Designing a minibinder against a tyrosine phosphatase domain

The target is Tyrosine specific protein phosphatases domain-containing protein, from Chloroflexota bacterium.

Target sequence: MTALPHNQSFWVVPDRFLAGNYPGDKTEASAREKLGPILASDVHVFIDLTEERELKPYAHLLPEGVRHLRFPIRDVSVPNDISEMSSILDCIDAEIERENLVYLHCWGGHGRTGTVVGCWLRRHGLGAEDAIDRLQTLWQQNVKSTWGGEYASTPQTTRQSDYIRSWSEPPR

Starting binder sequence: SRALAEFDAMTPDEQAARLMELMRRLPPFRKFAAKLSDEELREQAKSFGPDSIDYFFREYEKSQ

Modelled complex:
């Protein structure tokens, strides 16, 4: 198995699609330390699920050529419109096709991030329960999966896991 | 919370020590922490960002 850049992340597709927590921090020095391992993995694009102003920005710390794309989802929620999820999945798939490395994140790498990964698994051929089960298997890479309580599984809420189960591509 | 505000005022070494204490004591973390040496747990604590720290202090508040 490909080594993780950091233990608060998990590979969805080795070397192409990494999911994890918010890679910034309170200070620029500490944000650079957290970004370091991700940047050392030659990430091409950060897909940021947080709302504008939710967290301290880190995009200005990224080297030239590394992109930051925001697809905001309200914390502890699902996208308002199914086309928003499809747009996120289209972005991920287009980057993978270009052989780029994507880092997908929200704040905790848990609720919103888990929801997107679950829907990505649905798009790529898994049925509802198979996607949920595979998502739990992928989640085991993340150190948070060893913590009890809310982090024992992903995503964070029943509404989010039901969203994965019920997700289907919007009409053409 | 006051506990989180006090934590934020600590030095990085003090913060790591505080997180180690919480992980060894609080039920969600005890099995994880029990598998690690003090040095290993300290390195883990230094790697945790604001999302993880928020969760530790929410669990701490539940334990009071």
């Amino acid at each position: 198995m490909t080594a993780l850049p950091h233990n608060q992340s998990f590979w969805v597709v080795p070397d192409r699609f990494l999911a994890g927590n918010y890679p910034g921090d309170k200070t620029e020095a500490s944000a650079r330390e957290k970004l370091g391992p991700i940047l050392a993995s030659d990430v091409h694009v950060f897909i940021d699920l947080t709302e504008e102003r939710e967290l301290k920005p880190y995009a200005h710390l990224l080297p030239e050529g590394v992109r930051h794309l925001r697809f905001p989802i309200r914390d502890v929620s699902v996208p308002n419109d199914i086309s928003e999820m499809s747009s996120i999945l289209d972005c991920i798939d287009a980057e993978i096709e270009r052989e780029n490395l994507v880092y997908l994140h929200c704040w905790g790498g848990h609720g919103r991030t888990g929801t997107v990964v679950g829907c990505w698994l649905r798009r790529h051929g898994l049925g509802a329960e198979d996607a949920i089960d595979r998502l739990q298997t992928l989640w085991q890479q993340n150190v948070k999966s060893t913590w009890g309580g809310e982090y024992a599984s992903t995503p964070q809420t029943t509404r989010q896991s039901d969203y994965i189960r019920s997700w289907s591509e919007p009409p053409r | 919370s006051r506990a989180l505000a006090e934590f934020d005022a600590m030095t990085p070494d003090e913060q790591a020590a505080r997180l180690m204490e919480l992980m060894r004591r609080l039920p969600p973390f005890r099995k994880f922490a029990a598998k690690l040496s003090d040095e290993e747990l300290r390195e883990q604590a230094k790697s945790f960002g604001p999302d993880s720290i928020d969760y530790f202090f929410r669990e701490y508040e539940k334990s009071q």

Every structure and outcome here reflects a computer prediction of the interface, and none was measured in a lab.

Round 1. Q: In the starting binder, Q44 on helix 4 hydrogen-bonds to target N7. Y55 on helix 5 rests against target W147, E150 and Y151 and hydrogen-bonds to the backbone of G148. Is Q44N with Y55R a predicted gain, loss or wash? A: A gain, and this variant becomes the parent sequence. N44 keeps the bond to N7, and R55 still lies against W147 and Y151, perhaps because its flat guanidinium group suits aromatic rings. Binder F48 now reaches target V143, and binder G49 makes a backbone hydrogen bond to target Q8. The contacts with E150 and G148 disappear, including binder R58's salt bridge, and binder S52 leaves W147. Neither mutation can be credited separately.

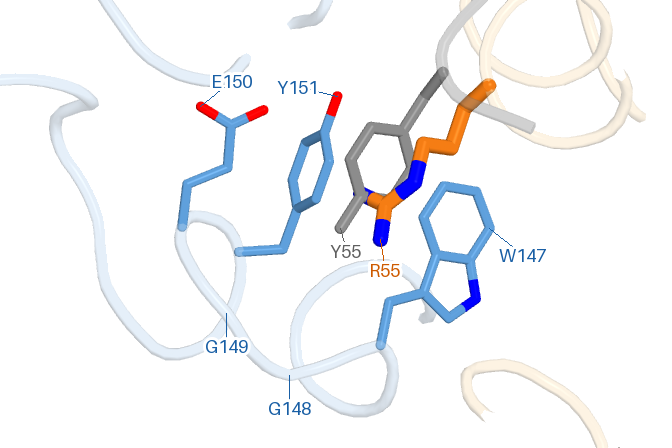
Binder mutation Y55R beside target W147, G148, E150 and Y151, with the old side chain gray, the new one orange and target residues blue. Throughout, dashed lines are the polar contacts of just the one model drawn; some don't hold up in repeat predictions, and the text doesn't count them.

Round 2. Q: Binder K35 on helix 3 has no lasting contact with the target, loop residue F48 touches target Q8, V143 and W147, and R55 meets W147 and Y151. Do K35R, F48L and R55F together favour or disfavour predicted binding? A: They disfavour it, so the parent sequence stays. R35 makes no lasting contact either, F55 takes over arginine's partners, and binder S52 returns to W147. L48 keeps W147 and adds a backbone hydrogen bond to target K34, but no longer lies against Q8 or V143. That lost packing may contribute, though the combination hides the cause.

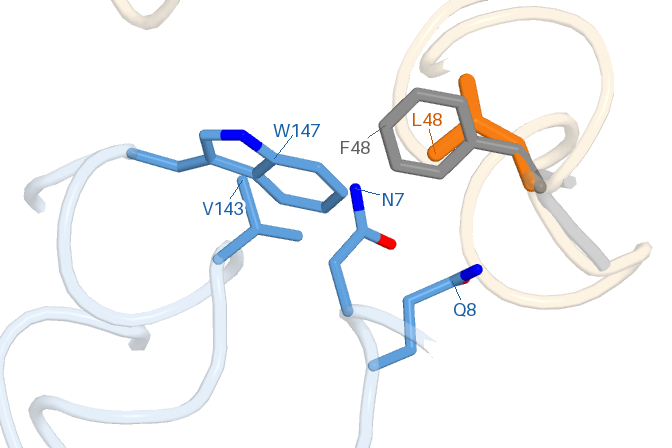
Binder mutation F48L near target N7, Q8, V143 and W147.

Round 3. Q: Binder F48, in the loop before helix 5, spans target Q8, V143 and W147. With F48L alone, does predicted binding drop? A: Yes, it drops sharply, and the mutation is not kept. The binder can no longer be placed reliably on the target. In this parent sequence, with arginine at 55, the broad phenyl ring probably supplies packing that the smaller leucine cannot.

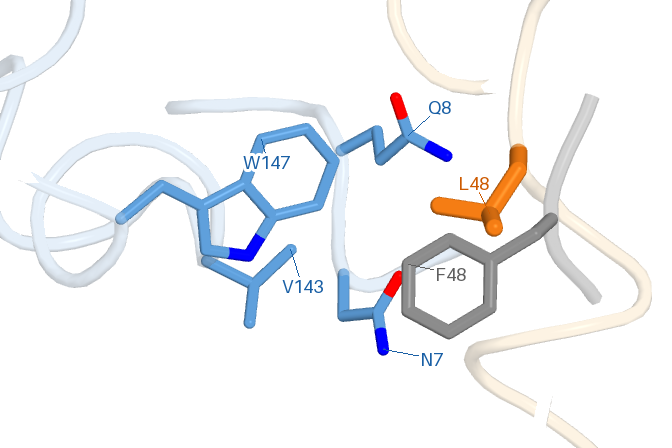
Binder position 48 with mutation F48L, shown with target N7, Q8, V143 and W147.

Round 4. Q: Binder D8 on helix 1 forms a salt bridge with target K26, and binder N44 hydrogen-bonds to target N7. What is the predicted binding outcome of D8E with N44E? A: A large reduction, with no dependable docking, so both are discarded. D8E keeps the charge but lengthens the side chain, which might misalign the salt bridge. Glutamine has already reached N7 from position 44, so any trouble there more likely comes from glutamate's charge or lack of a side-chain hydrogen-bond donor than from its length. Either mutation could be responsible.

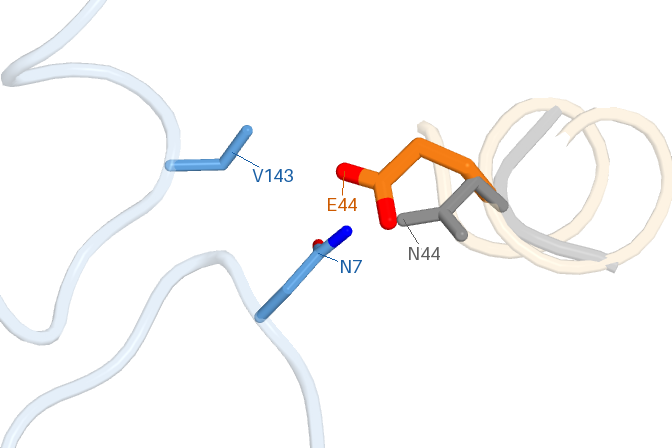
Binder mutation N44E near target N7 and V143, with the two designs superimposed.

Round 5. Q: Binder F48 contacts target Q8, V143 and W147, I53 on helix 5 has no persistent target partner, and R55 lies against W147 and Y151. Are F48L, I53V and R55F together a computed gain, loss or wash? A: A gain, and all three enter the parent sequence. L48 touches only W147, V53 has no persistent partner, F55 meets W147 and Y151, and binder S52 regains W147. This variant differs from that of round 2 only in having I53V instead of K35R. Neither position holds a target contact, so the contacts do not explain the reversal, although an effect on the binder's own helix packing is possible. The effect of F48L evidently depends on the mutations that accompany it.

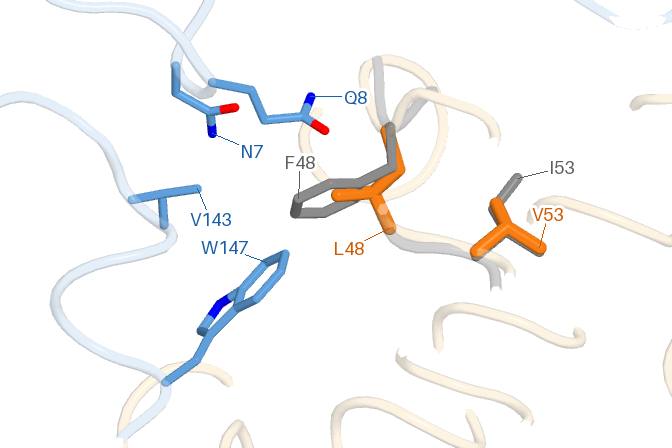
Binder mutations F48L and I53V, with target N7, Q8, V143 and W147.

Round 6. Q: Binder S47 on helix 4 makes a backbone hydrogen bond to target Q8. Binder D51 on helix 5 hydrogen-bonds to target N21, nestles against N21, W107 and G108, and forms a salt bridge with K144. Does S47A with D51E favour or disfavour modelled binding? A: It strongly disfavours it, leaving the binder's placement uncertain, and the parent sequence stands. Alanine can in principle keep a backbone bond, so suspicion falls on glutamate, which may be too long for aspartate's snug polar site. The pairing leaves that unproven.

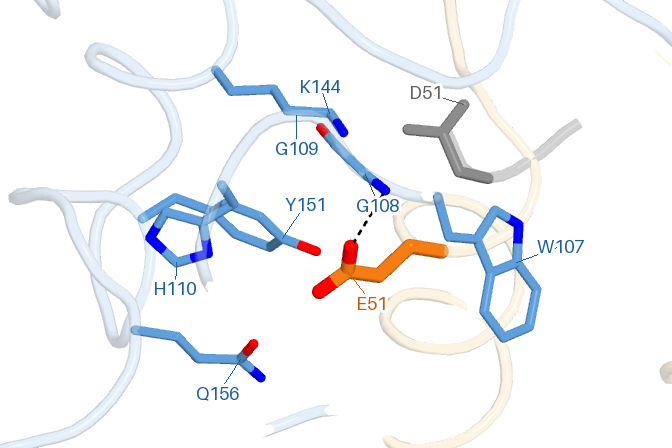
Binder mutation D51E among target residues including W107, G108 and K144.

Round 7. Q: The ring of binder F55 sits against target W147 and Y151. Does F55L lower predicted binding? A: Yes, it falls steeply, and F55 stays. No convincing bound arrangement emerges. Tyrosine, arginine and phenylalanine have all engaged these target rings, and each carries a flat group. Leucine is hydrophobic but branched, which suggests that a flat face matters more here than oiliness alone.

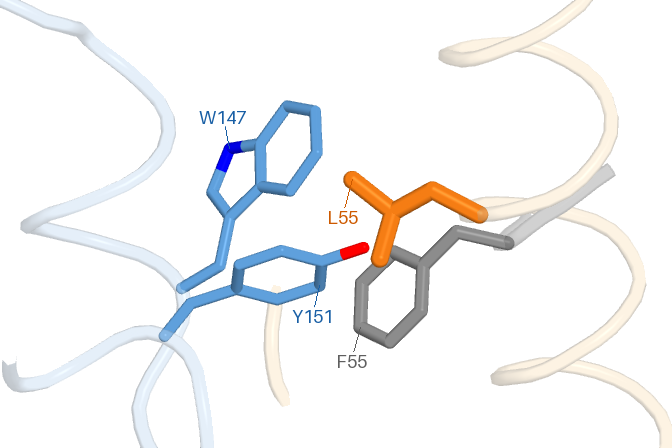
Binder mutation F55L beside target W147 and Y151, with the two designs overlaid.

Round 8. Q: Binder R25 on helix 2 holds no regular contact with the target. How does predicted binding respond to R25T? A: It improves, and T25 joins the parent sequence. Threonine holds no regular contact either, so the interface offers no direct explanation. Removing a long, positively charged side chain may act indirectly, through the binder's shape or overall charge.

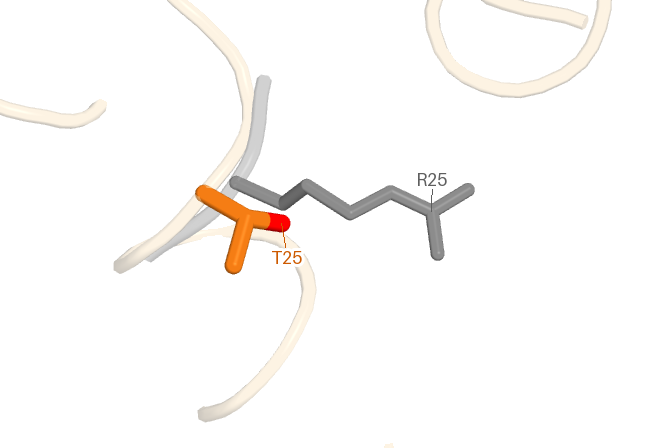
Binder mutation R25T, with no target residue close enough to be drawn.

Round 9. Q: Binder P50, at the start of helix 5, fits against target Y22, D25 and W107. Is P50E expected to be a gain, loss or wash for binding? A: A large loss, and proline stays. E50 touches target K26 but brings its negative charge close to target D25, and binder K46 loses its backbone hydrogen bond to target K34. Charge repulsion and the loss of proline's compact ring against the aromatic residues probably both hurt.

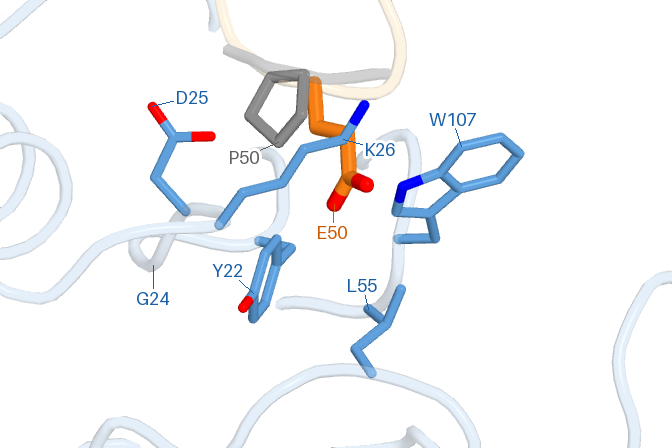
Binder mutation P50E near target Y22, D25, K26 and W107.

Round 10. Q: Binder S52 on helix 5 hydrogen-bonds to target Q8 and lies against W147. Does S52I favour or disfavour computed binding? A: It heavily disfavours it and is dropped. The binder docks differently, with I52 against target D90, C91 and A94, away from the original site. Isoleucine lacks serine's hydroxyl and is much bulkier, so it likely both forfeits the bond to Q8 and crowds the space beside W147.

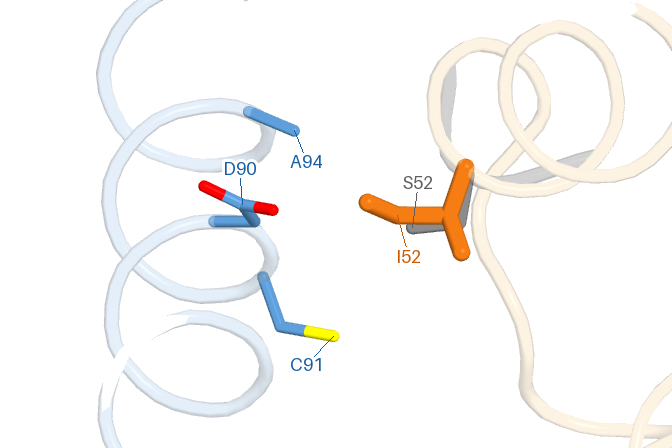
Binder mutation S52I with target D90, C91 and A94, the two binders superimposed.

Round 11. Q: Binder S47 bonds through its backbone to target Q8, while binder D51 engages target N21, W107, G108 and K144. With S47W and D51L, does predicted binding drop? A: Yes, by a wide margin, and neither is kept. The modelled complex has no trustworthy arrangement. Leucine cannot reproduce aspartate's hydrogen bond or salt bridge, and tryptophan may crowd the approach to Q8. Together with round 6, this suggests that position 51 needs both a negative charge and a short reach, though position 47 changes in both rounds.

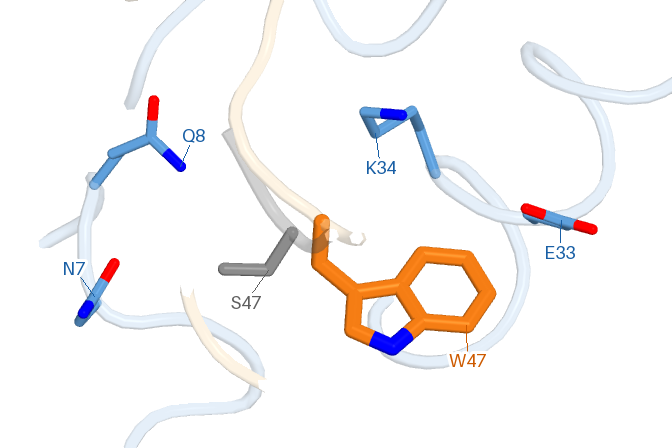
Binder mutation S47W near target N7, Q8, E33 and K34, with the two designs overlaid.

Round 12. Q: Binder D8 touches target K26 and forms a salt bridge with it, loop residue F29 leans on target W147, and S52 contacts Q8 and W147. What is the predicted outcome of D8N, F29W and S52A together? A: A large reduction, with the binding position unresolved, so the parent sequence is unchanged. Asparagine removes the charge that pairs with K26, tryptophan adds bulk beside W147, and alanine removes the hydroxyl available to Q8. Each is a plausible cost, but they cannot be separated here.

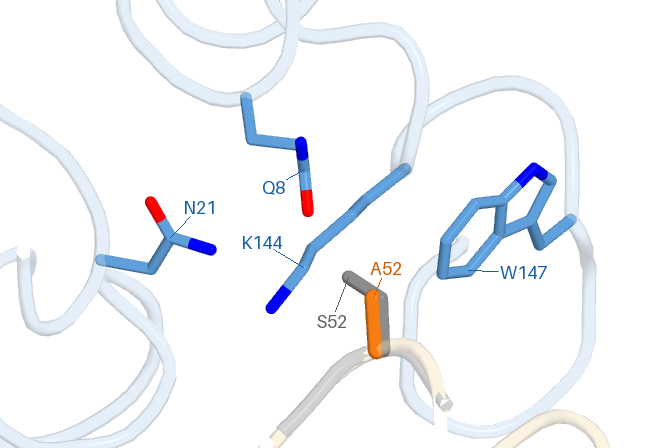
Binder mutation S52A with target Q8, N21, K144 and W147, the two designs superimposed.

Round 13. Q: On helix 4, binder K46 and S47 make backbone hydrogen bonds to target K34 and Q8, respectively. Binder S52 bonds to Q8 and touches W147. Are K46R, S47Q and S52G together a predicted gain, loss or wash? A: A large loss, with no settled fit to the target, and none is carried forward. Glycine removes the hydroxyl and may loosen helix 5, while the larger residues at 46 and 47 could disturb the backbone's approach. The blame cannot be assigned, but every replacement of S52 so far, larger or smaller, fits a need for a small hydrogen-bonding side chain.

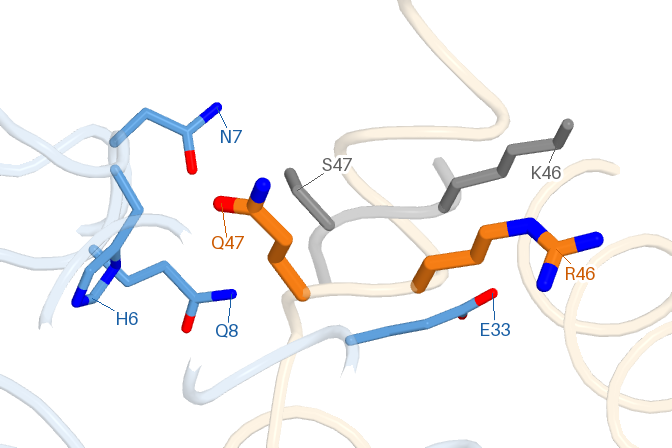
Binder mutations S47Q and K46R near target H6, N7, Q8 and E33.

Round 14. Q: Binder F56 on helix 5 rests against target W147. Does F56M favour or disfavour predicted binding? A: It favours it, and M56 enters the parent sequence. Methionine keeps no consistent contact with the target, so the contacts do not account for the gain. Its flexible side chain may let neighbouring residues settle better around W147. The ring at 56 appears dispensable, unlike the one at 55.

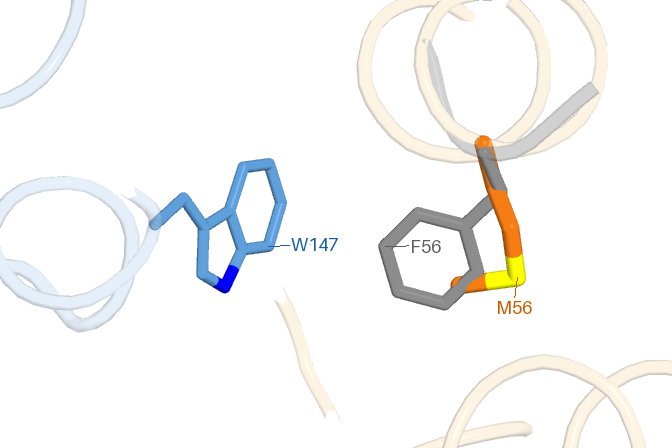
Binder mutation F56M beside target W147.

Round 15. Q: Binder F32 on helix 3 sits against target V143. Does predicted binding drop with F32Y? A: No, it holds about steady, and the parent sequence keeps F32. Y32 meets V143 as phenylalanine does. The shared ring probably does the work, while the added hydroxyl finds no target partner.

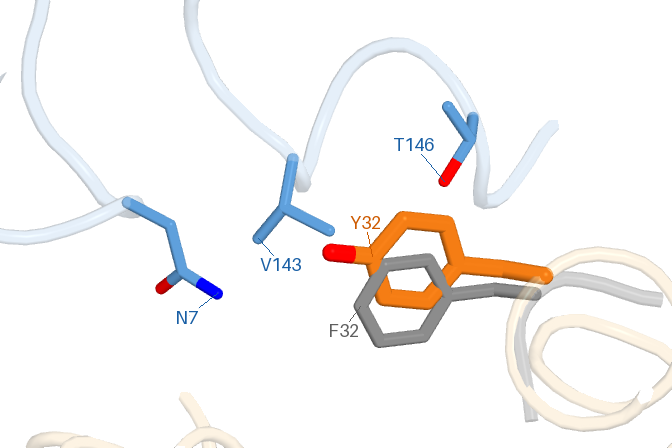
Binder mutation F32Y near target N7, V143 and T146.

Round 16. Q: Binder F29, in the loop before helix 3, contacts target W147. What is the modelled binding outcome of F29L? A: A reduction, so F29 stays. L29 still touches W147, but its smaller, branched side chain probably covers the indole ring less well. The cost is milder than that of the same swap at position 55.

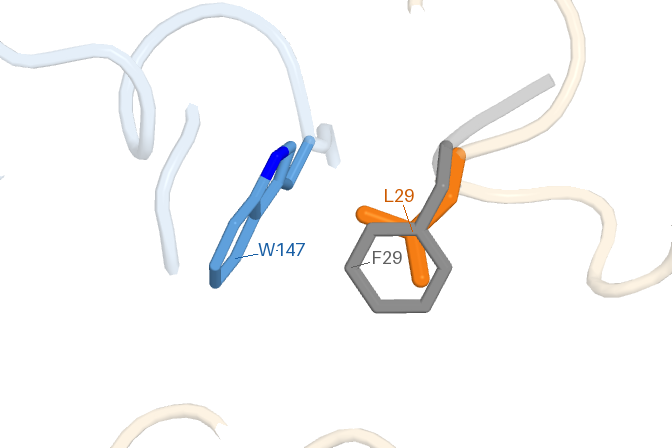
Binder mutation F29L beside target W147.

The best design is the parent sequence from round 14, which differs from the start by R25T, Q44N, F48L, I53V, Y55F and F56M. It is predicted to bind far better than the starting binder, and its interface is modelled with confidence.

Final binder sequence: SRALAEFDAMTPDEQAARLMELMRTLPPFRKFAAKLSDEELRENAKSLGPDSVDFMFREYEKSQ

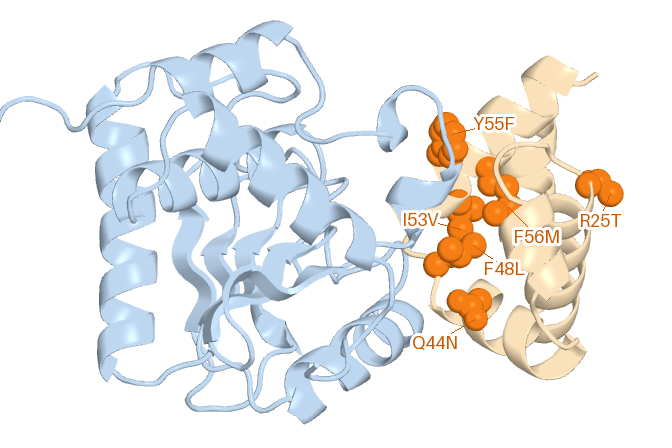
The whole final complex, with the target pale blue, the binder pale orange and the side chains that differ from the start shown as orange spheres.

The predictions favour a binder that surrounds target W147, here with binder P28, F29, S52 and F55. Position 55 does best with a flat group against W147 and Y151, and position 29 prefers phenylalanine to leucine. Either phenylalanine or tyrosine at binder position 32 covers target V143. More bulk is not always preferred: methionine improves on phenylalanine at 56, and leucine at 48 is favoured only when accompanied by V53 and F55.

At the start of helix 5, the predictions favour small, closely fitted side chains: binder P50 against target Y22 and D25, D51 between target N21, W107, G108 and K144, and S52 bonded to target Q8. Around them, binder D8 pairs with target K26, an amide at binder position 44 bonds to target N7, and backbone hydrogen bonds link binder K46 to target K34 and binder S47 and G49 to target Q8. The clearest things to avoid are a negative charge at 50, a bulky hydrophobic residue at 52, and leucine at 55 or 29. Replacing binder D8, N44, S47 or D51 also looks risky, though that evidence comes only from combined mutations.